Client: The target is a PAS domain-containing protein from Echinicola: MISNKQLKYSHKKTPLKCWDIYIQSVFSKKLPSSLEKDQATLEYFESRFNWSTGLDMLKESYDALVLTDLNESILWVNQGFQKMTGYVPQFAIGKKPSFLQGEDTSPLALRDFKKKLAVDSPFRLKLINYKFDQSPYLCEIHIFPMKNESGNTSHLLALETEI

The starting nanobody, numbered sequentially along its chain, is: QVQLQESGGGLVQAGGSLRLSCAASGNIDDDYQMGWYRQAPGKERELVAGILGGDIAQYADSVKGRFTISRDNAKNTVYLQMNSLKPEDTAVYYCAVAKLNTGPPFRRTTYWGQGTQVTVSS

The two are predicted to dock like this:
């Protein structure tokens, strides 16, 4: 009986403190808290950049998160990015995600990406990328344009899954 | 186009040290990722340590704190200092360099050395 609202309710004073302690202990031992960390980090960016889009996309399944500006320069990646790709965030931040591409990455998929990006709506694509250990992997990428208060896209958020 | 010459392998007692070197022909710049891999008998090849532009080093968990990767760009050489060696470190060690994709055409080219044997006796 842990819910999304229960994470928001950690601030509520209730007679459930013993259950809160127990639930935290169980989940900290058995479940990674990566989703909780991802949510908190993206809520920070949402507040800092005044995104109007919201964060409902985080309900989808993903292995990695990549946040970029409109020049595709990486601003942030989550822990799952390092697990999936093998590259530490310190190297990835400031780079374009194209550094992961290589010989088997489809030029047609990249052209499709550019065309879909111009539509300014969420979209999916699949690319072959390469890990730090040189192994190729197929990556499904779900791109969300993140809009600011003025209704303009200011950032791109990618939810990535290794297939 | 890039050729790699490994050296420094050999037989060493447990607890000892070795330093591997890999000299690369041609210009290696910050767009190249350089690394050491190993393959023990009956096992798949695994990344041991890698070094990226800006001297960002990454290590396999099994070698953290014992191994140090470094590079000398003036000599186009990457090094692996291996301390506190264990029998499970016994393997053929391969140097590799990969040119990361920086734009079209999208080509990632990886060059491998011939390998150097490291044997750690107990």
């Amino acid at each position: 009986m842990i819910s999304n609202k229960q994470l928001k309710y950690s601030h509520k004073k209730t007679p459930l403190k013993c259950w809160d302690i127990y639930i935290q202990s169980v989940f900290s031992k058995k479940l990674p808290s990566s989703l909780e960390k991802d949510q908190a980090t993206l809520e920070y960016f949402e507040s800092r950049f005044n995104w109007s889009t919201g964060l409902d996309m985080l309900k989808e399944s993903y292995d990695a998160l990549v946040l970029t500006d409109l020049n595709e320069s990486i601003l942030w990646v989550n822990q799952g990015f390092q697990k999936m790709t093998g590259y530490v965030p310190q190297f990835a931040i400031g780079k374009k995600p194209s550094f992961l591409q290589g010989e088997d990455t489809s030029p047609l998929a990249l052209r499709d990406f550019k065309k879909k990006l111009a539509v300014d709506s969420p979209f999916r694509l699949k690319l072959i990328n390469y890990k730090f250990d040189q192994s190729p992997y197929l990556c499904e990428i779900h791109i969300f344009p993140m809009k600011n208060e003025s209704g303009n896209t200011s950032h791109l958020l990618a939810l990535e899954t290794e297939i | 186009q890039v050729q790699l010459q490994e050296s420094g392998g050999g037989l060493v007692q447990a607890g000892g040290s070795l330093r591997l070197s890999c000299a690369a022909s041609g210009n290696i710049d910050d767009d190249y990722q350089m690394g050491w891999y190993r393959q023990a008998p009956g096992k798949e090849r695994e990344l041991v340590a890698g070094i990226l532009g800006g001297d960002i080093a990454q290590y396999a968990d099994s070698v953290k704190g014992r191994f140090t990767i470094s590079r000398d760009n003036a000599k186009n050489t990457v090094y692996l200092q291996m301390n506190s060696l264990k029998p499970e470190d016994t393997a053929v060690y391969y140097c590799a360099v990969a040119k990361l994709n920086t734009g079209p055409p999208f080509r990632r080219t990886t060059y491998w050395g011939q390998g150097t044997q490291v044997t750690v006796s107990s």

Consultant: All structures and binding effects here are predictions from modelled interfaces, not measurements.

Client: Binder I56 rests against target Q90 and F91, binder N101 hydrogen-bonds to target S98 and Q101, and binder R107 grazes target G102 and E103. Would you expect I56V/N101D/R107S to loosen the hold?

Consultant: Yes, the predicted hold loosens greatly. No reliable pose emerges, so contacts cannot tell us which swap is responsible.

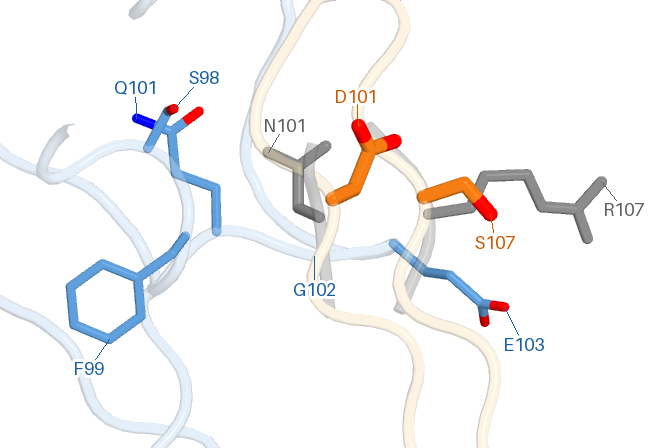
N101D/R107S beside target S98, F99 and Q101 to E103, with old side chains gray, new ones orange and target residues blue. Dashes in these pictures mark polar contacts in a single prediction; the text follows the consensus of the predictions, so the two can differ.

Client: Binder G50 brushes target F132, binder L52 meets target Y87, F91 and F132, and binder R108 hydrogen-bonds to target Y87, K131 and Q134. Does G50Y/L52Y/R108L bind less or more avidly?

Consultant: Less avidly, by prediction. The pose shifts: both tyrosines meet target V88, and the leucine lies against target Y87, F91 and F99. Binder Q33 trades its hydrogen bonds to target Y87 and F132 for others. The new contacts probably cannot replace the original polar network.

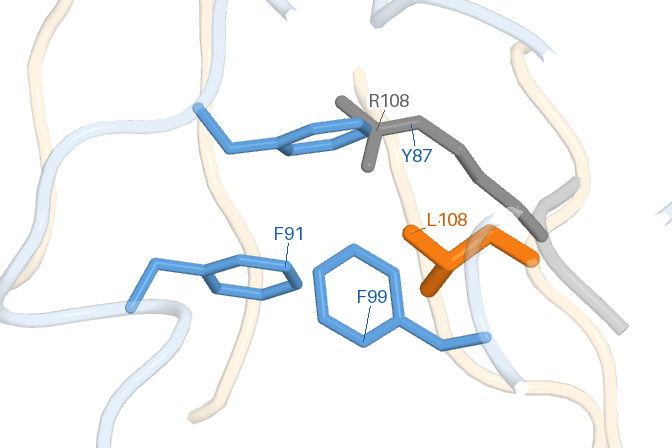
R108L near target Y87, F91 and F99, with the old binder laid onto the new pose.

Client: Binder Q33 nestles against target Y87 and F132, hydrogen-bonding to both. Does Q33Y retain less affinity than the running best?

Consultant: Yes, far less predicted affinity, with no dependable pose. A rigid ring probably cannot fit and bond where the slender amide does.

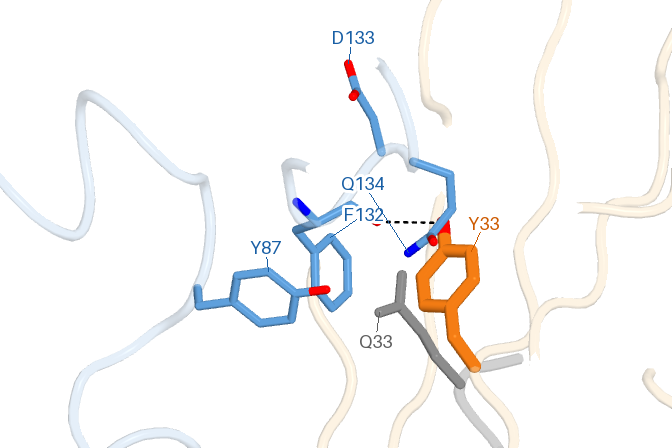
Q33Y beside target Y87, F132, D133 and Q134.

Client: Binder I51 only skims target F132. Give a verdict on I51P: tighter, looser or the same?

Consultant: Much looser in the prediction, and no convincing pose forms. Proline removes a backbone hydrogen-bond donor and may distort the strand supporting binder L52.

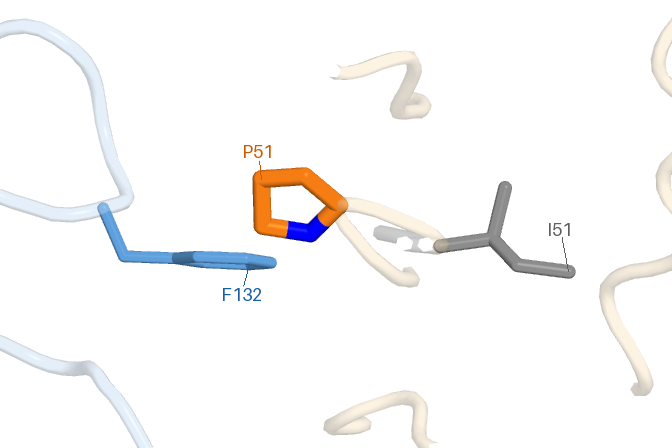
I51P near target F132, with the variant laid onto the earlier pose.

Client: Binder G103 has no stable contact, and binder F106 leans on target L110. Is G103S/F106G better, worse or the same for binding?

Consultant: Better, as predicted, so it becomes the running best. The serine finds no lasting partner, and the glycine grazes target Q101 to E103. Binder N101 loses hydrogen bonds, but binder L100 and R108 gain contacts with target F99, and binder P105 with target S98. The pair may let the CDR3 loop settle differently.

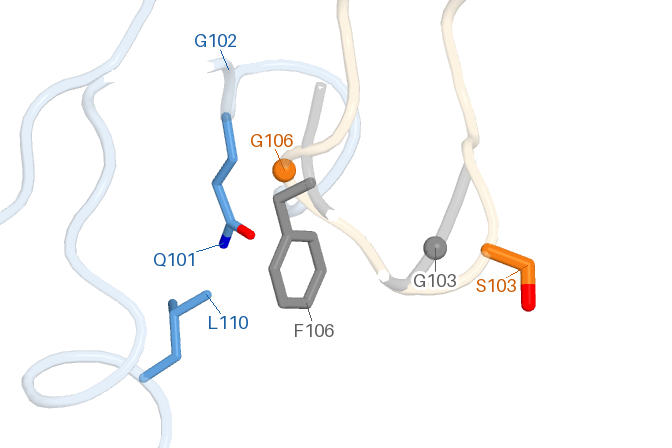
G103S/F106G with target Q101, G102 and L110.

Client: Binder G106 makes those glancing contacts, binder R108 hydrogen-bonds to target Y87, F99 and Q134, and binder T110 also bonds to target Q134. Any binding benefit from G106S/R108K/T110A?

Consultant: None, it's a large predicted liability. The serine has no steady partner, the lysine barely reaches target E103, and the alanine only brushes target Q134. Lysine probably cannot reproduce arginine's spread of hydrogen bonds, and alanine lacks threonine's hydroxyl, though their shares are unclear.

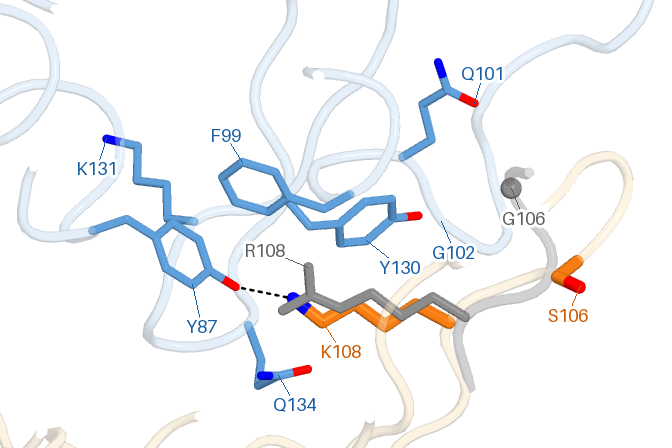
G106S/R108K with target residues including Y87, F99 and Q134.

Client: Binder G54 has no consistent target contact. Would you expect G54E to loosen the hold?

Consultant: Yes, the modelled hold loosens. The glutamate finds no partner either, while binder R108 loses its bond to target F99 and gains packing on target Y130. Contacts explain little here; perhaps the CDR2 loop needs glycine's flexibility.

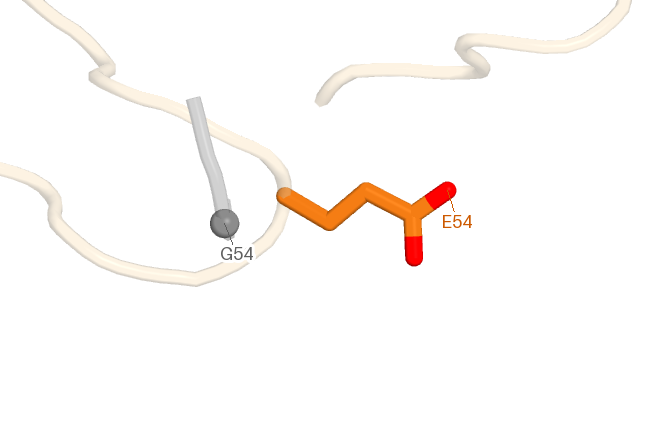
G54E, with no target residue close enough to draw.

Client: Binder I51 still skims target F132. Does the I51M variant bind less or more avidly?

Consultant: Less avidly, the prediction says. Methionine touches that ring just as lightly. Binder Y37 gains a bond to target F132, but binder L100 leaves target F99. The effect is probably indirect, with branched isoleucine supporting CDR2 better.

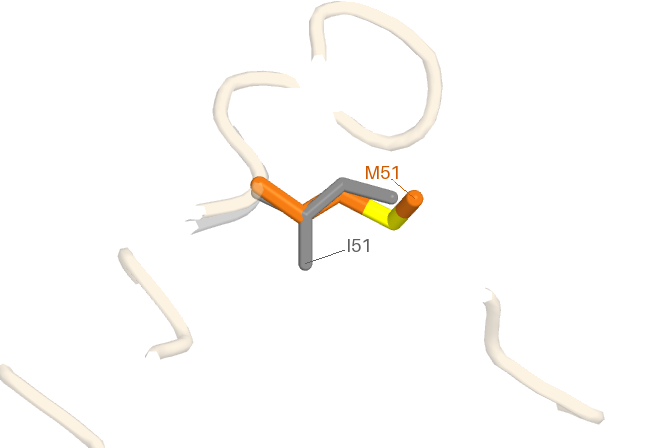
I51M, with no target residue within drawing range.

Client: Besides its hydrogen bonds, binder R108 lies against target Q101 and G102. Does R108G retain less affinity?

Consultant: Yes, it is predicted to retain less. Glycine makes no lasting contact. Binder R107 moves against target Q101, G102 and Y130, apparently without making up the loss. This lone swap suggests that the arginine at 108 matters in itself.

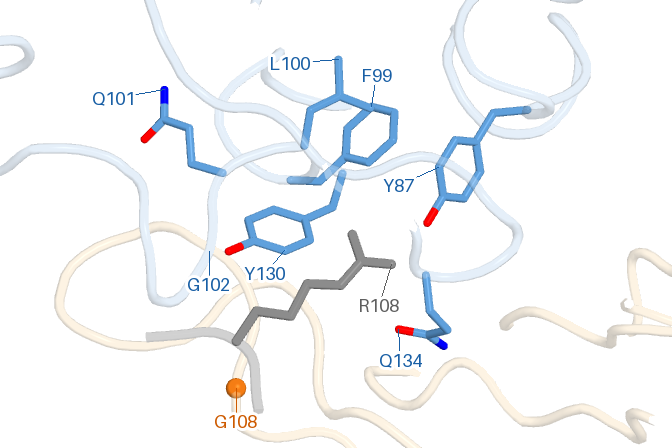
R108G with target Y87, F99 to G102, Y130 and Q134.

Client: Binder G50 grazes target F132, binder L100 contacts target F91 and F99, and binder P105 sits on target S98. Your verdict on G50Y/L100Y/P105F: tighter, looser or the same?

Consultant: Far looser, as computed, with no trustworthy pose. Three added rings may crowd the interface, but none can be singled out.

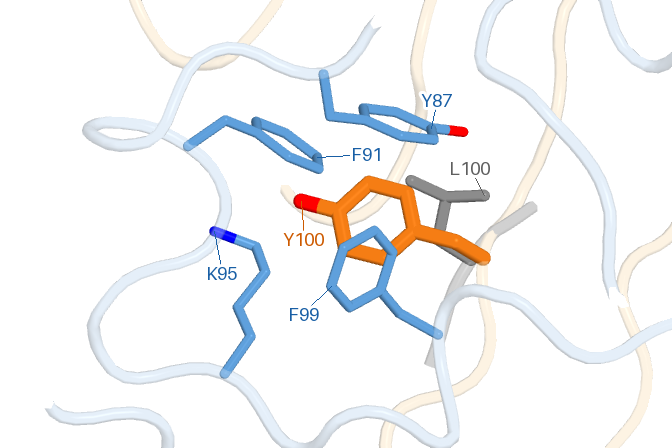
L100Y beside target Y87, F91, K95 and F99.

Client: With binder G50 near target F132 and binder I56 against target Q90 and F91, is G50A/I56L better, worse or the same?

Consultant: Much worse for predicted binding. The alanine presses on target F132 and the leucine keeps isoleucine's partners, yet packing is lost elsewhere on target Y87, S98 and F99. Even a methyl at 50 may nudge the binder out of place, although either swap could be responsible.

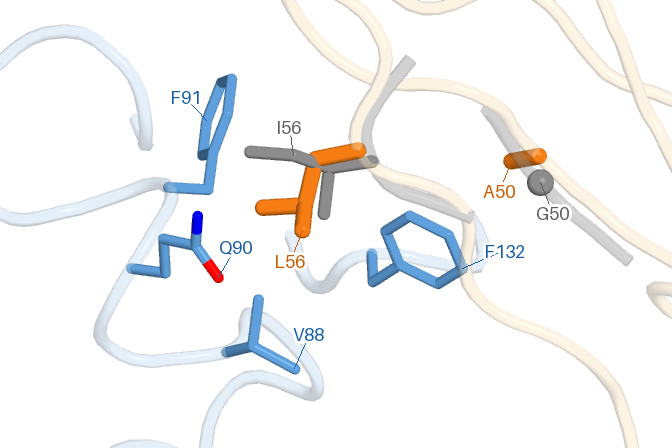
G50A/I56L with target V88, Q90, F91 and F132.

Client: Binder P105 rests on target S98, and binder T109 hydrogen-bonds to target E103. Any benefit from P105T/T109Q?

Consultant: No real benefit or harm is predicted, so the running best stays. Neither new residue holds a contact, but binder N101 bonds to target S98 and binder R108 meets target Y130, which may compensate.

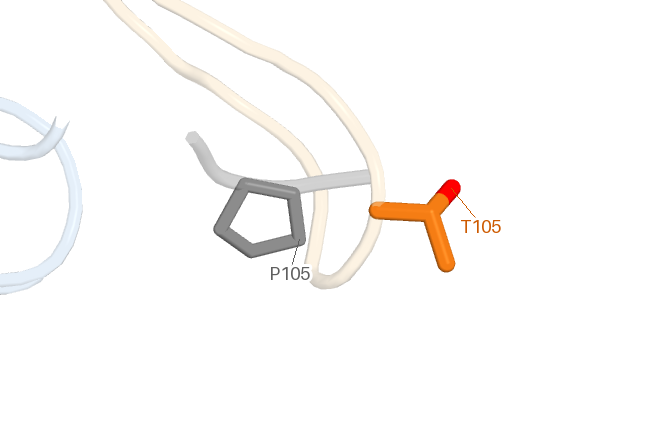
P105T, with the old binder laid onto the new pose and no target residue near enough to draw.

Client: Binder Q58 hydrogen-bonds to the backbone of target G86 and V88, binder A98 brushes target Q134, and binder P105 still meets target S98. Would you expect Q58K/A98V/P105G to loosen the hold?

Consultant: No, the predicted hold tightens, making this the running best. The lysine keeps the bond to target G86 and packing on target F132, the valine sits against target Q134, and the glycine has no steady contact. Binder N101 gains bonds to the backbone of target S98 and F99, while binder T110 releases target Q134. Fuller packing and a freer loop may both contribute.

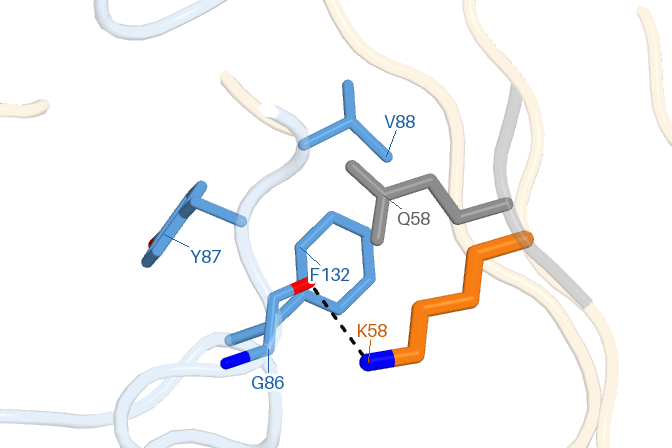
Q58K beside target G86, Y87, V88 and F132.

Client: Binder G54 lacks a regular partner, and binder T102 lightly touches target K95 and F99. Does G54E/T102P retain less affinity?

Consultant: Yes, much less is predicted. Neither new residue engages steadily, and binder N101 loses its backbone bond to target F99, despite gains elsewhere. G54E is already unfavorable alone, and proline may add strain in CDR3.

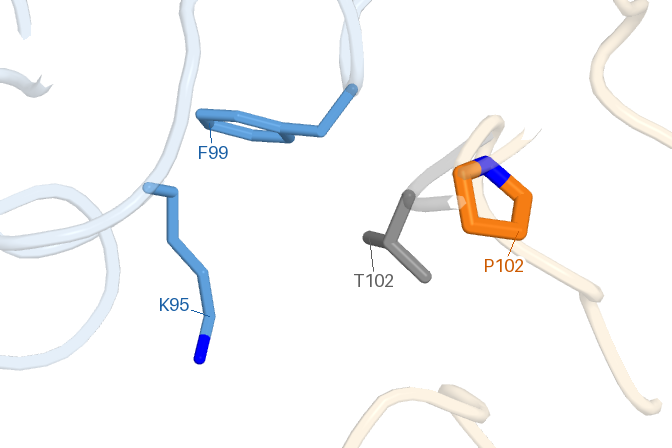
T102P with target K95 and F99.

Client: Binder G53 has no settled contact either. Adding a swap there to that pair, what is your verdict on G53L/G54E/T102P?

Consultant: Looser than the running best, by prediction. The leucine and glutamate find no stable partners. The proline's backbone bonds to target S98, but binder N101 loses that residue, and binder Q33 loses packing on target Y87. Changed loop shapes may cost more than the new bond returns.

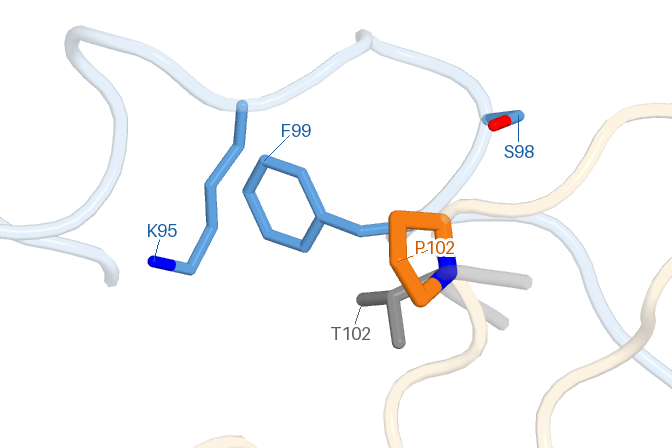
T102P with target K95, S98 and F99.

Client: Binder D31 makes no sustained contact. Is binding with D31I tighter, looser or the same?

Consultant: Tighter, in the prediction, and the swap is kept. Isoleucine has no steady contact itself, but neighboring binder Y32 now lies against target F91 and F99 and bonds to the latter's backbone. Binder V98, L100 and N101 give up some contacts. Replacing the aspartate probably lets the CDR1 loop present that tyrosine better.

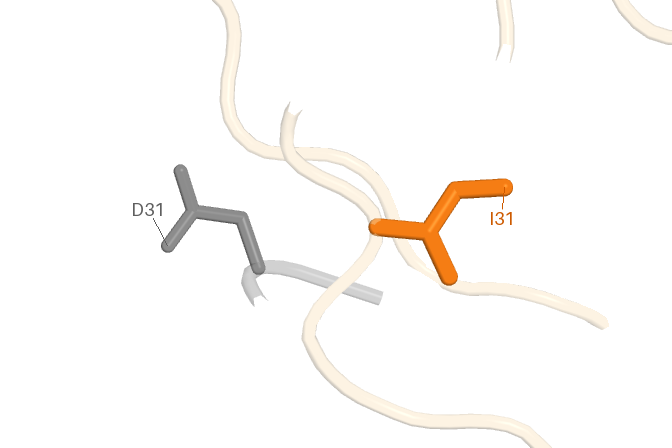
D31I, with no target residue close enough to show.

Client: Which design is best overall, and what does this target want?

Consultant: The best carries D31I/Q58K/A98V/G103S/P105G/F106G and is predicted to bind far better than the start, with a confidently modelled interface: QVQLQESGGGLVQAGGSLRLSCAASGNIDDIYQMGWYRQAPGKERELVAGILGGDIAKYADSVKGRFTISRDNAKNTVYLQMNSLKPEDTAVYYCAVVKLNTSPGGRRTTYWGQGTQVTVSS

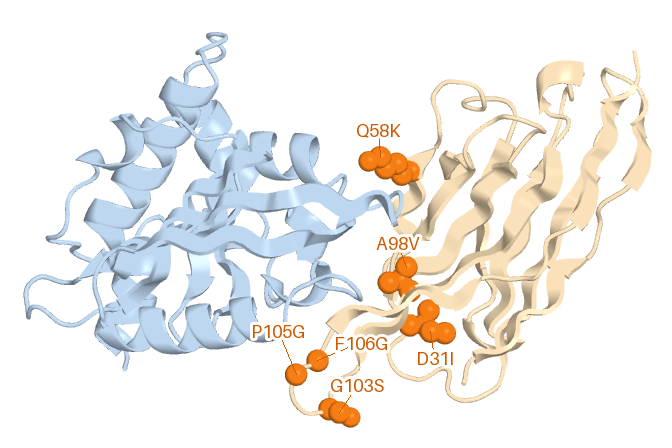
The final complex, with the target pale blue, the binder pale orange and changed side chains as orange spheres.

Consultant: The predictions favor covering the target's aromatic residues Y87, F91, F99 and F132 with an aromatic at binder 32 and leucines at 47 and 52, while binder I56 covers target V88. They also favor well-placed hydrogen bonds: binder Q33 to target Y87 and F132, binder R108 bridging target Y87, Q134 and nearby backbone, and binder Y37 and T110 to target Q134. The long, basic binder K58 and R107 reach target backbone at G86 and at G102 and E103, respectively.

Single swaps support keeping binder Q33, I51, G54 and R108, and choosing isoleucine over aspartate at 31. Glycines at 50, 105 and 106 have support only from combined swaps. The predictions argue against a bulky ring at binder 33, proline at 51, glutamate at 54 and losing the arginine at 108, and, less certainly, against any side chain at 50 or proline at 102.